A minibinder against the heat shock protein HslJ from Marinobacter

The surface of HslJ covered by this binder is mixed in character. Several arginines sit on its strands, a loop beside them carries greasy side chains, and a helix adds a leucine and a lysine. The binder is a 71-residue minibinder that meets this surface with its first helix, the loop that follows and its first strand. Everything said here about structure or binding was computed, and none of it has been measured at the bench.

Target sequence: MTEGVIRRTVLLLLFAVVTGCATGQSVPDQPLLNTYWKLVSLEEPGVTVIEGHREPHLVLHQEGQRLAGSTGCNNLSGRYQLDDDQLRFRNLVTTLMACREVMQQEALFLKALKDTVSWTVDGDVLVFRDERAAKVAEFQAVYLY

Starting binder: MDEELYEDALDYLEERMSDDSDARMYEEKNGALAFMYTEDGEEKYEVVYREGDDFKVKDFDSLEDMFAFVN

The predicted pose of the binder on its target:
Amino acid sequence: MTEGVIRRTVLLLLFAVVTGCATGQSVPDQPLLNTYWKLVSLEEPGVTVIEGHREPHLVLHQEGQRLAGSTGCNNLSGRYQLDDDQLRFRNLVTTLMACREVMQQEALFLKALKDTVSWTVDGDVLVFRDERAAKVAEFQAVYLY
Amino acid sequence: MDEELYEDALDYLEERMSDDSDARMYEEKNGALAFMYTEDGEEKYEVVYREGDDFKVKDFDSLEDMFAFVN
Repeated sequence: MTEGVIRRTVLLLLFAVVTGCATGQSVPDQPLLNTYWKLVSLEEPGVTVIEGHREPHLVLHQEGQRLAGSTGCNNLSGRYQLDDDQLRFRNLVTTLMACREVMQQEALFLKALKDTVSWTVDGDVLVFRDERAAKVAEFQAVYLY
Repeated sequence: MDEELYEDALDYLEERMSDDSDARMYEEKNGALAFMYTEDGEEKYEVVYREGDDFKVKDFDSLEDMFAFVN
């Protein structure tokens, strides 16, 4: 019996220990409430931002259960009802500007909010889903410091 | 925009809007806010404004009548 066999067995055991560090630092799940959520996709990937206008986004304020944000063209306000993973928006209020470049994107964003019944957060990614569990909107958390 | 008037208007609308409805808002030149929304299946056309410290609402029968008033 040779030292090479013993060393090979120990080396195999040490190799198994290294597998626990394969991933980099993960982003912790961001809170749904009081986070600036930038819209990154609807039915199609990509979101158009008009020069001189705010990017499409929302914040779900804990105080008053109030939605606030922008469609990318109009100011957006409303209320939400939240129960665990269930989320519904009520009483959306938008201003009445016409921005030809993003009219369909705005309509799709408002429709996505009206169709939303559930949410998930994974790291800095928020997803809204409809009654059929289809993704209707995806957002990324932005830190405003 | 008068942010205090806007917040008062949102509180006013919240008690009246149908659950499934949305509102559209137009800020008129004098700072009044014109709203179009649905209450109990009927379309509503209202202008909210402030007289001194008082929150006031004026109702209209149509979009045309409301915009004639604010313009």

On the target, the strand residues are R66, S77, R79 and R90, the loop runs from N91 to L96, and the helix supplies L110 and K114. In the starting design, the binder's helix 1 placed Y6, L10, D11 and E14 against the strands. Its loop residues M17 to A23 met N91 to T94 and K114, and R24 and M25 on strand 1 lay along T94 to L96. Each trial below was compared with the reference, meaning the best design so far.

Trial 1. The changes were E14K and A23V. Binder E14, on helix 1, packed on the target's R79 and formed a salt bridge with it. A23, in the loop, shared backbone hydrogen bonds with L92 and T94 and packed on V93. The pair brought a large predicted loss, and the reference stayed as it was. The model could not place the variant reliably, so its new contacts cannot be read. Lysine at 14 would set positive charge against R79, a likely problem, but the share due to A23V is unknown.

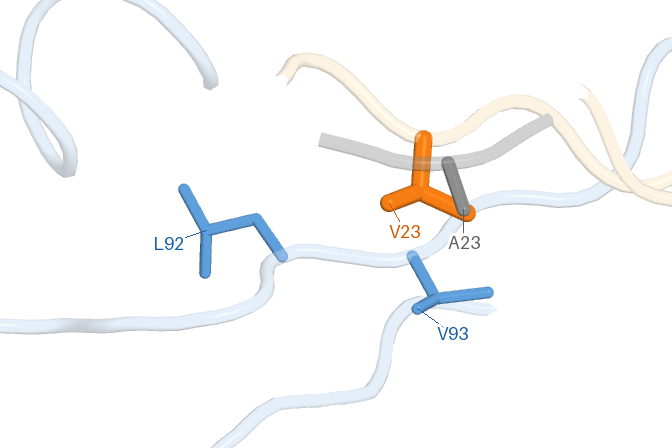
The A23V change, with the old side chain in gray, the new one in orange and the target's L92 and V93 in blue. Throughout, dashed lines are the polar contacts of just the one model drawn; the description keeps to bonds found in a majority of the models.

Trial 2. The only change was D11I. D11, on helix 1, made salt bridges with two target arginines, R66 and R79. The change is predicted to weaken binding, plainly though not drastically, and it was dropped. No dependable pose came back. Isoleucine has no charge to offer the two arginines, which probably accounts for the loss.

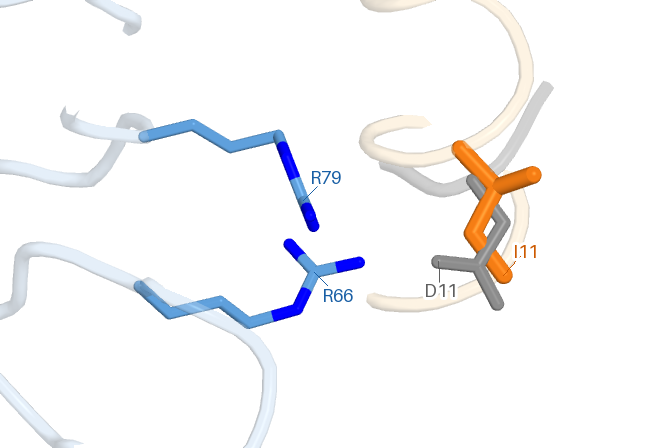
The D11I change beside the target's R66 and R79.

Trial 3. Two neighbors on strand 1 changed together, M25I and Y26V. M25 held backbone hydrogen bonds with the target's T94 and L96 and packed on T95, while Y26 had no lasting contact with the target. A large predicted loss followed, and neither change was kept. With no trustworthy pose for the variant, the contacts do not show which change did the harm, or how.

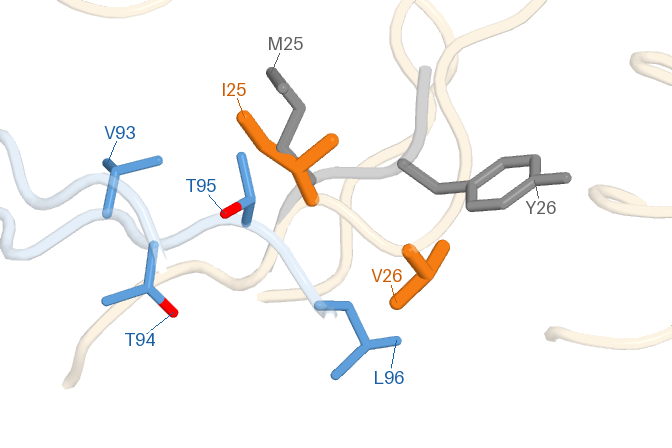
The M25I and Y26V changes beside the target's V93, T94, T95 and L96.

Trial 4. The changes were Y6R, on helix 1, and S21Q, in the loop. Y6 hydrogen-bonded to the target's S77, and S21 only grazed N91 and L92. Binding is predicted to weaken greatly, so the reference stood. The variant's position was too uncertain to interpret. An arginine at 6 adds positive charge near a surface that already holds R66 and R79, which may have hurt, though S21Q could have contributed.

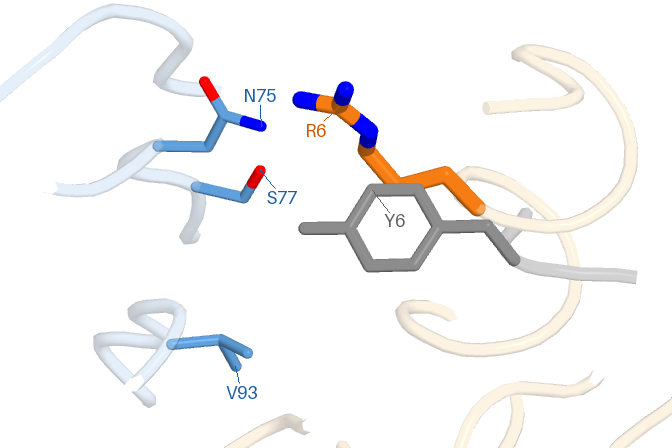
The Y6R change beside the target's S77 and V93.

Trial 5. Y6R came again, this time with R24M on strand 1. Y6 still had its hydrogen bond to S77, and R24 hydrogen-bonded to T94 and packed on L96. The outcome was another large predicted loss, and both changes were set aside. Again the pose could not be trusted. Methionine cannot replace a hydrogen bond made by arginine's side chain, but the crowd of positive charge suspected at position 6 may matter as much, and the trial does not separate them.

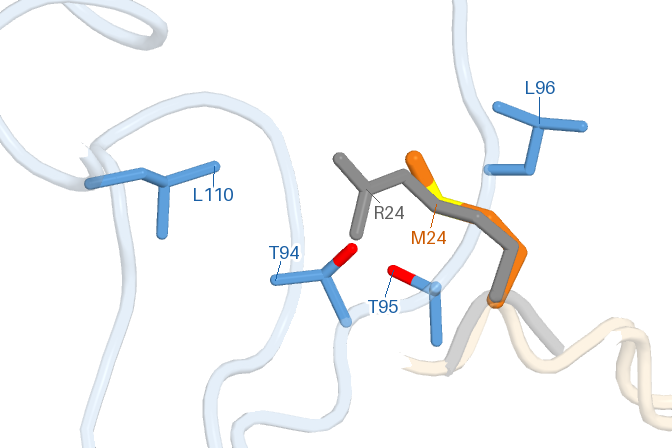
The R24M change beside the target's T94, T95, L96 and L110.

Trial 6. The changes were E14D and S18D. E14 packed on R79 and held its salt bridge there, and S18, in the loop, gave a backbone hydrogen bond to N91. The predicted effect was close to nil, and the reference was retained. D14 kept the packing and the salt bridge with R79 and added one with R90, while D18 merely brushed N91. Aspartate keeps the negative charge of glutamate, which probably explains why position 14 tolerated it.

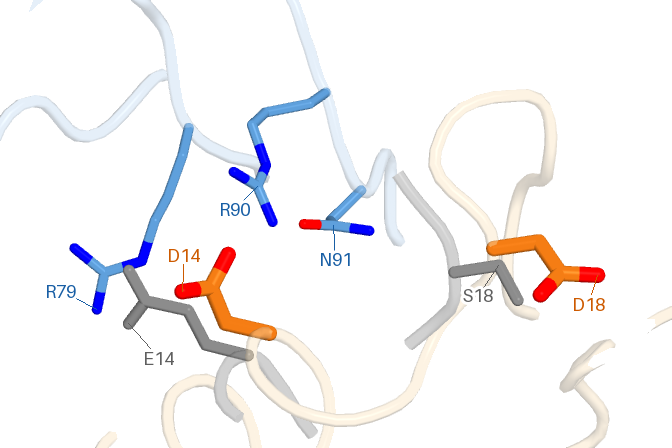
The E14D and S18D changes beside the target's R79, R90 and N91.

Trial 7. A single loop change was tried, D22I. D22 packed on the target's L92 and formed a salt bridge with K114. The change is predicted to strengthen binding, a plain gain, and D22I was carried into the reference. I22 gave up the salt bridge but packed on L92, L110 and K114. A greasy side chain between two leucines likely repaid the lost charge pair.

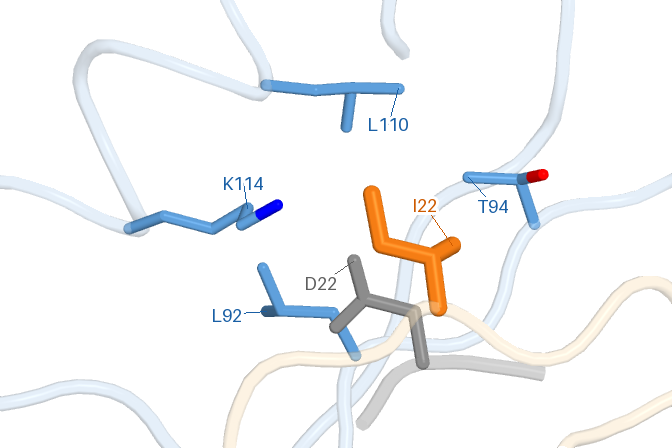
The D22I change beside the target's L92, L110 and K114.

Trial 8. E14D returned, now with E39L on strand 2. In the new reference, E14 had its salt bridge with R79 and packed on N91, while E39 touched nothing on the target. No real predicted difference emerged, and the reference was unchanged. D14 hydrogen-bonded to N91 and packed on it, without the salt bridge to R79, and L39 also made no contact. The new hydrogen bond may have offset the lost salt bridge.

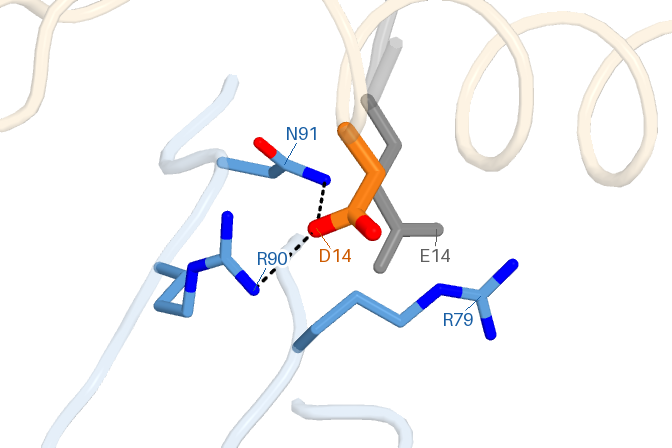
The E14D change beside the target's R79, R90 and N91.

Trial 9. Two loop residues changed, D19L and A23Q. D19 made only slight contact with R90, and A23 kept its backbone hydrogen bonds with L92 and T94 and its packing on V93. The result was a large predicted loss, and both were rejected. The variant had no reliable pose. Glutamine is much bulkier than alanine and may not fit against V93, but D19L also removed a negative charge near R90, so the blame cannot be assigned.

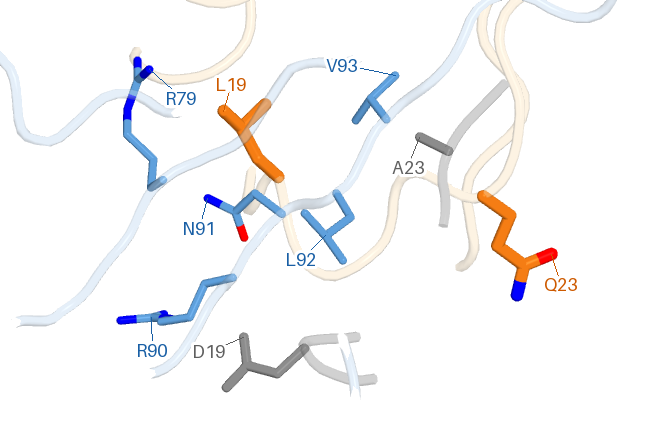
The D19L and A23Q changes beside the target's R90, N91, L92 and V93.

Trial 10. The changes were E14Y, on helix 1, and M36Y, on strand 2. E14 had its salt bridge with R79 and its packing on N91, and M36 packed on L96. Predicted binding was essentially level, so the reference held. Y14 hydrogen-bonded through its side chain to the backbone of G78, packed on G78, R79 and N91, and made a backbone hydrogen bond to R79. L10 gained packing on S77, and D19 gained a backbone hydrogen bond with N91. Against that, D11 lost its salt bridge with R79 and Y36 hardly met L96. The gains and losses may have cancelled.

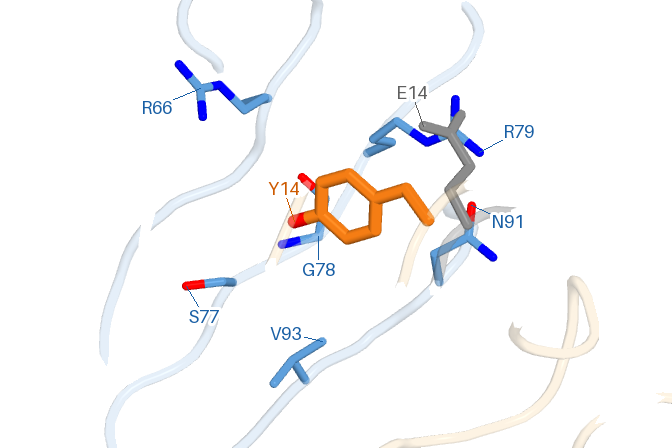
The E14Y change beside the target's G78, R79 and N91.

Trial 11. The changes were Y26V, on strand 1, and T38I, on strand 2. Neither old residue had a steady contact with the target. Together they gave a plain predicted gain, and both entered the reference. V26 packed on L96, and the unchanged F35 now packed on V93, while I38 still touched nothing. Added greasy contact with L96 and V93 is a reasonable explanation, although T38I was never tested alone.

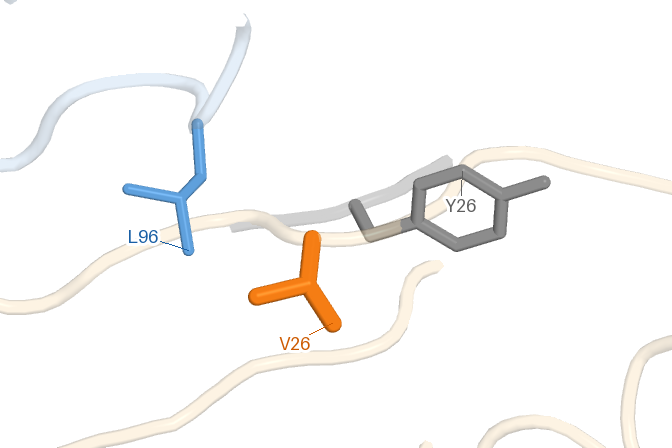
The Y26V change beside the target's L96.

Trial 12. The changes were M25R and V26F, side by side on strand 1. M25 had its backbone hydrogen bonds with T94 and L96 and its packing on T95, and V26 packed on L96. Binding is predicted to weaken greatly, and both changes were discarded. R25 packed on V93 and T95 and kept the backbone bonding with T94 but not with L96, while F26 still packed on L96. The missing bond may be part of the cause, but it hardly seems enough for so large a drop.

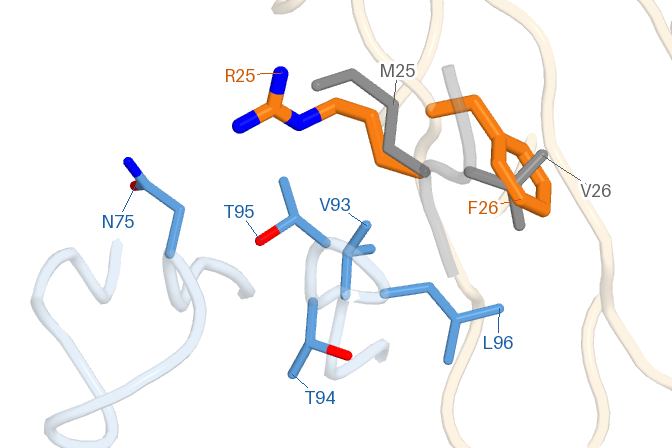
The M25R and V26F changes beside the target's V93, T94, T95 and L96.

Trial 13. The changes were R24H, on strand 1, and E46D, on strand 3. R24 hydrogen-bonded to T94 and packed on L96, and E46 was out of contact with the target. The pair is predicted to strengthen binding, again plainly, and both joined the reference. H24 made the same contacts as R24 had, and D46 made none. The contacts therefore do not explain the gain, nor do they say which change produced it.

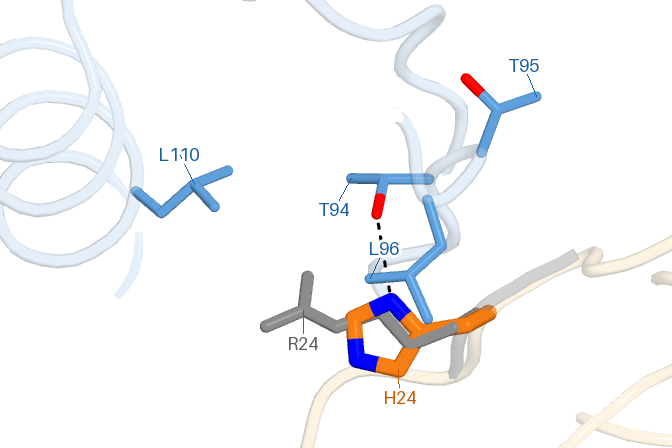
The R24H change beside the target's T94, T95, L96 and L110.

Trial 14. The changes were D19E, in the loop, and D59S, on strand 4. D19 lightly touched R90 and N91, and D59 had no contact. Predicted binding barely moved, and the reference remained. E19 packed on R90, formed a salt bridge with it and shared backbone hydrogen bonding with N91, while S59 stayed out of contact. The longer acidic side chain probably reached R90 better, yet no benefit appeared overall.

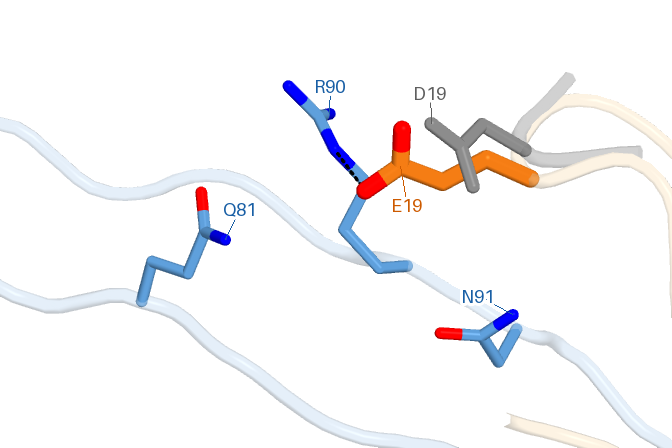
The D19E change beside the target's R90 and N91.

Trial 15. One change was made, S62T, in a loop away from the interface. S62 touched nothing on the target. The prediction was a tie, and S62T was not adopted. T62 made no contact either, which fits so small a change in size at a distant site.

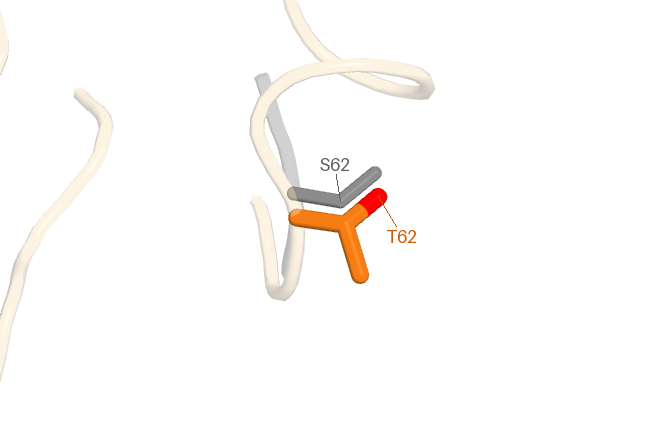
The S62T change, with no target residue close enough to be drawn.

Trial 16. D19E came back, paired with D8K on helix 1. D8 had no steady contact with the target, and D19 touched R90 and N91 only lightly. The pair carried a large predicted loss, and the reference was kept. E19 again packed on R90 and formed its salt bridge, but E7 lost its salt bridge with R66, L10 its packing on S77 and M17 its packing on N91. Because D19E had been neutral beside D59S, suspicion falls on D8K, whose positive charge may be unwelcome near the target's arginines.

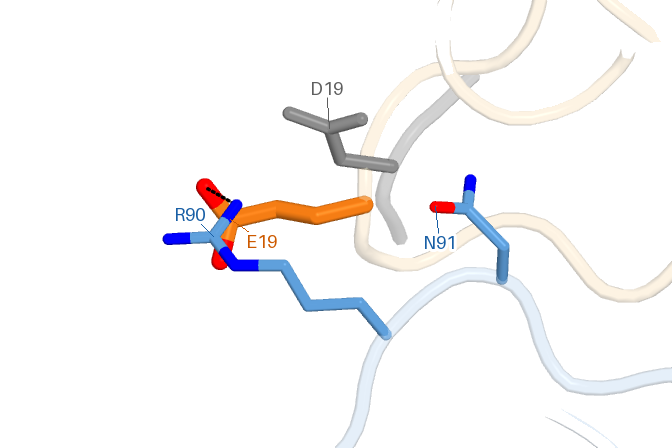
The D19E change beside the target's R90 and N91.

The best design overall was therefore the reference set in trial 13, carrying D22I, Y26V, T38I, R24H and E46D. Its predicted gain over the starting design was large, and its modelled interface was confident.

Final binder: MDEELYEDALDYLEERMSDDSIAHMVEEKNGALAFMYIEDGEEKYDVVYREGDDFKVKDFDSLEDMFAFVN

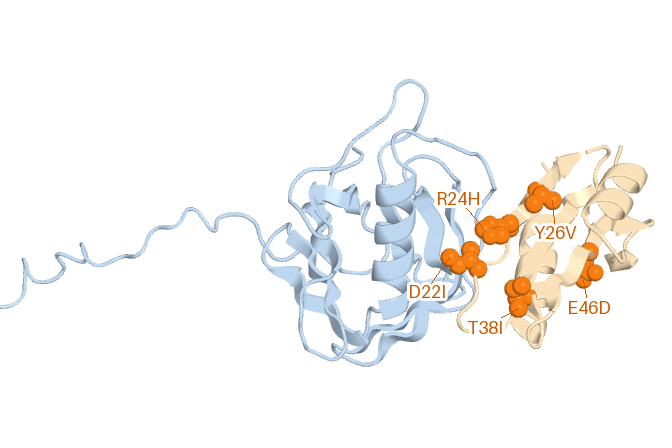
The whole final complex, with the target in pale blue, the binder in pale orange and the side chains that differ from the start as orange spheres.

The predictions favor a binder whose helix 1 presents acidic side chains to the target's arginines. D11 has the clearest case, since its loss was tested alone. Position 14 accepted aspartate or tyrosine at no net cost, each alongside another change, but lysine there came with a large loss. At position 6, tyrosine is the safer choice, as arginine failed in two different pairs. Position 19 can be aspartate or glutamate, with no sign that the extra salt bridge helps.

The leucines of the target want greasy partners. Isoleucine at 22, against L92 and L110, is the best-supported improvement because it was tested alone. Valine at 26, against L96, arrived with a gain but shared it with T38I. Histidine at 24 keeps the contacts with T94 and L96, though its own effect is unproven.

Along the target's loop, A23 and M25 are best left alone. Both hold backbone hydrogen bonds there, and every replacement tried (valine or glutamine at 23, isoleucine or arginine at 25) came with a large predicted loss, always in company with another change. Above all, the predictions advise against adding positive charge on the helix that faces R66 and R79.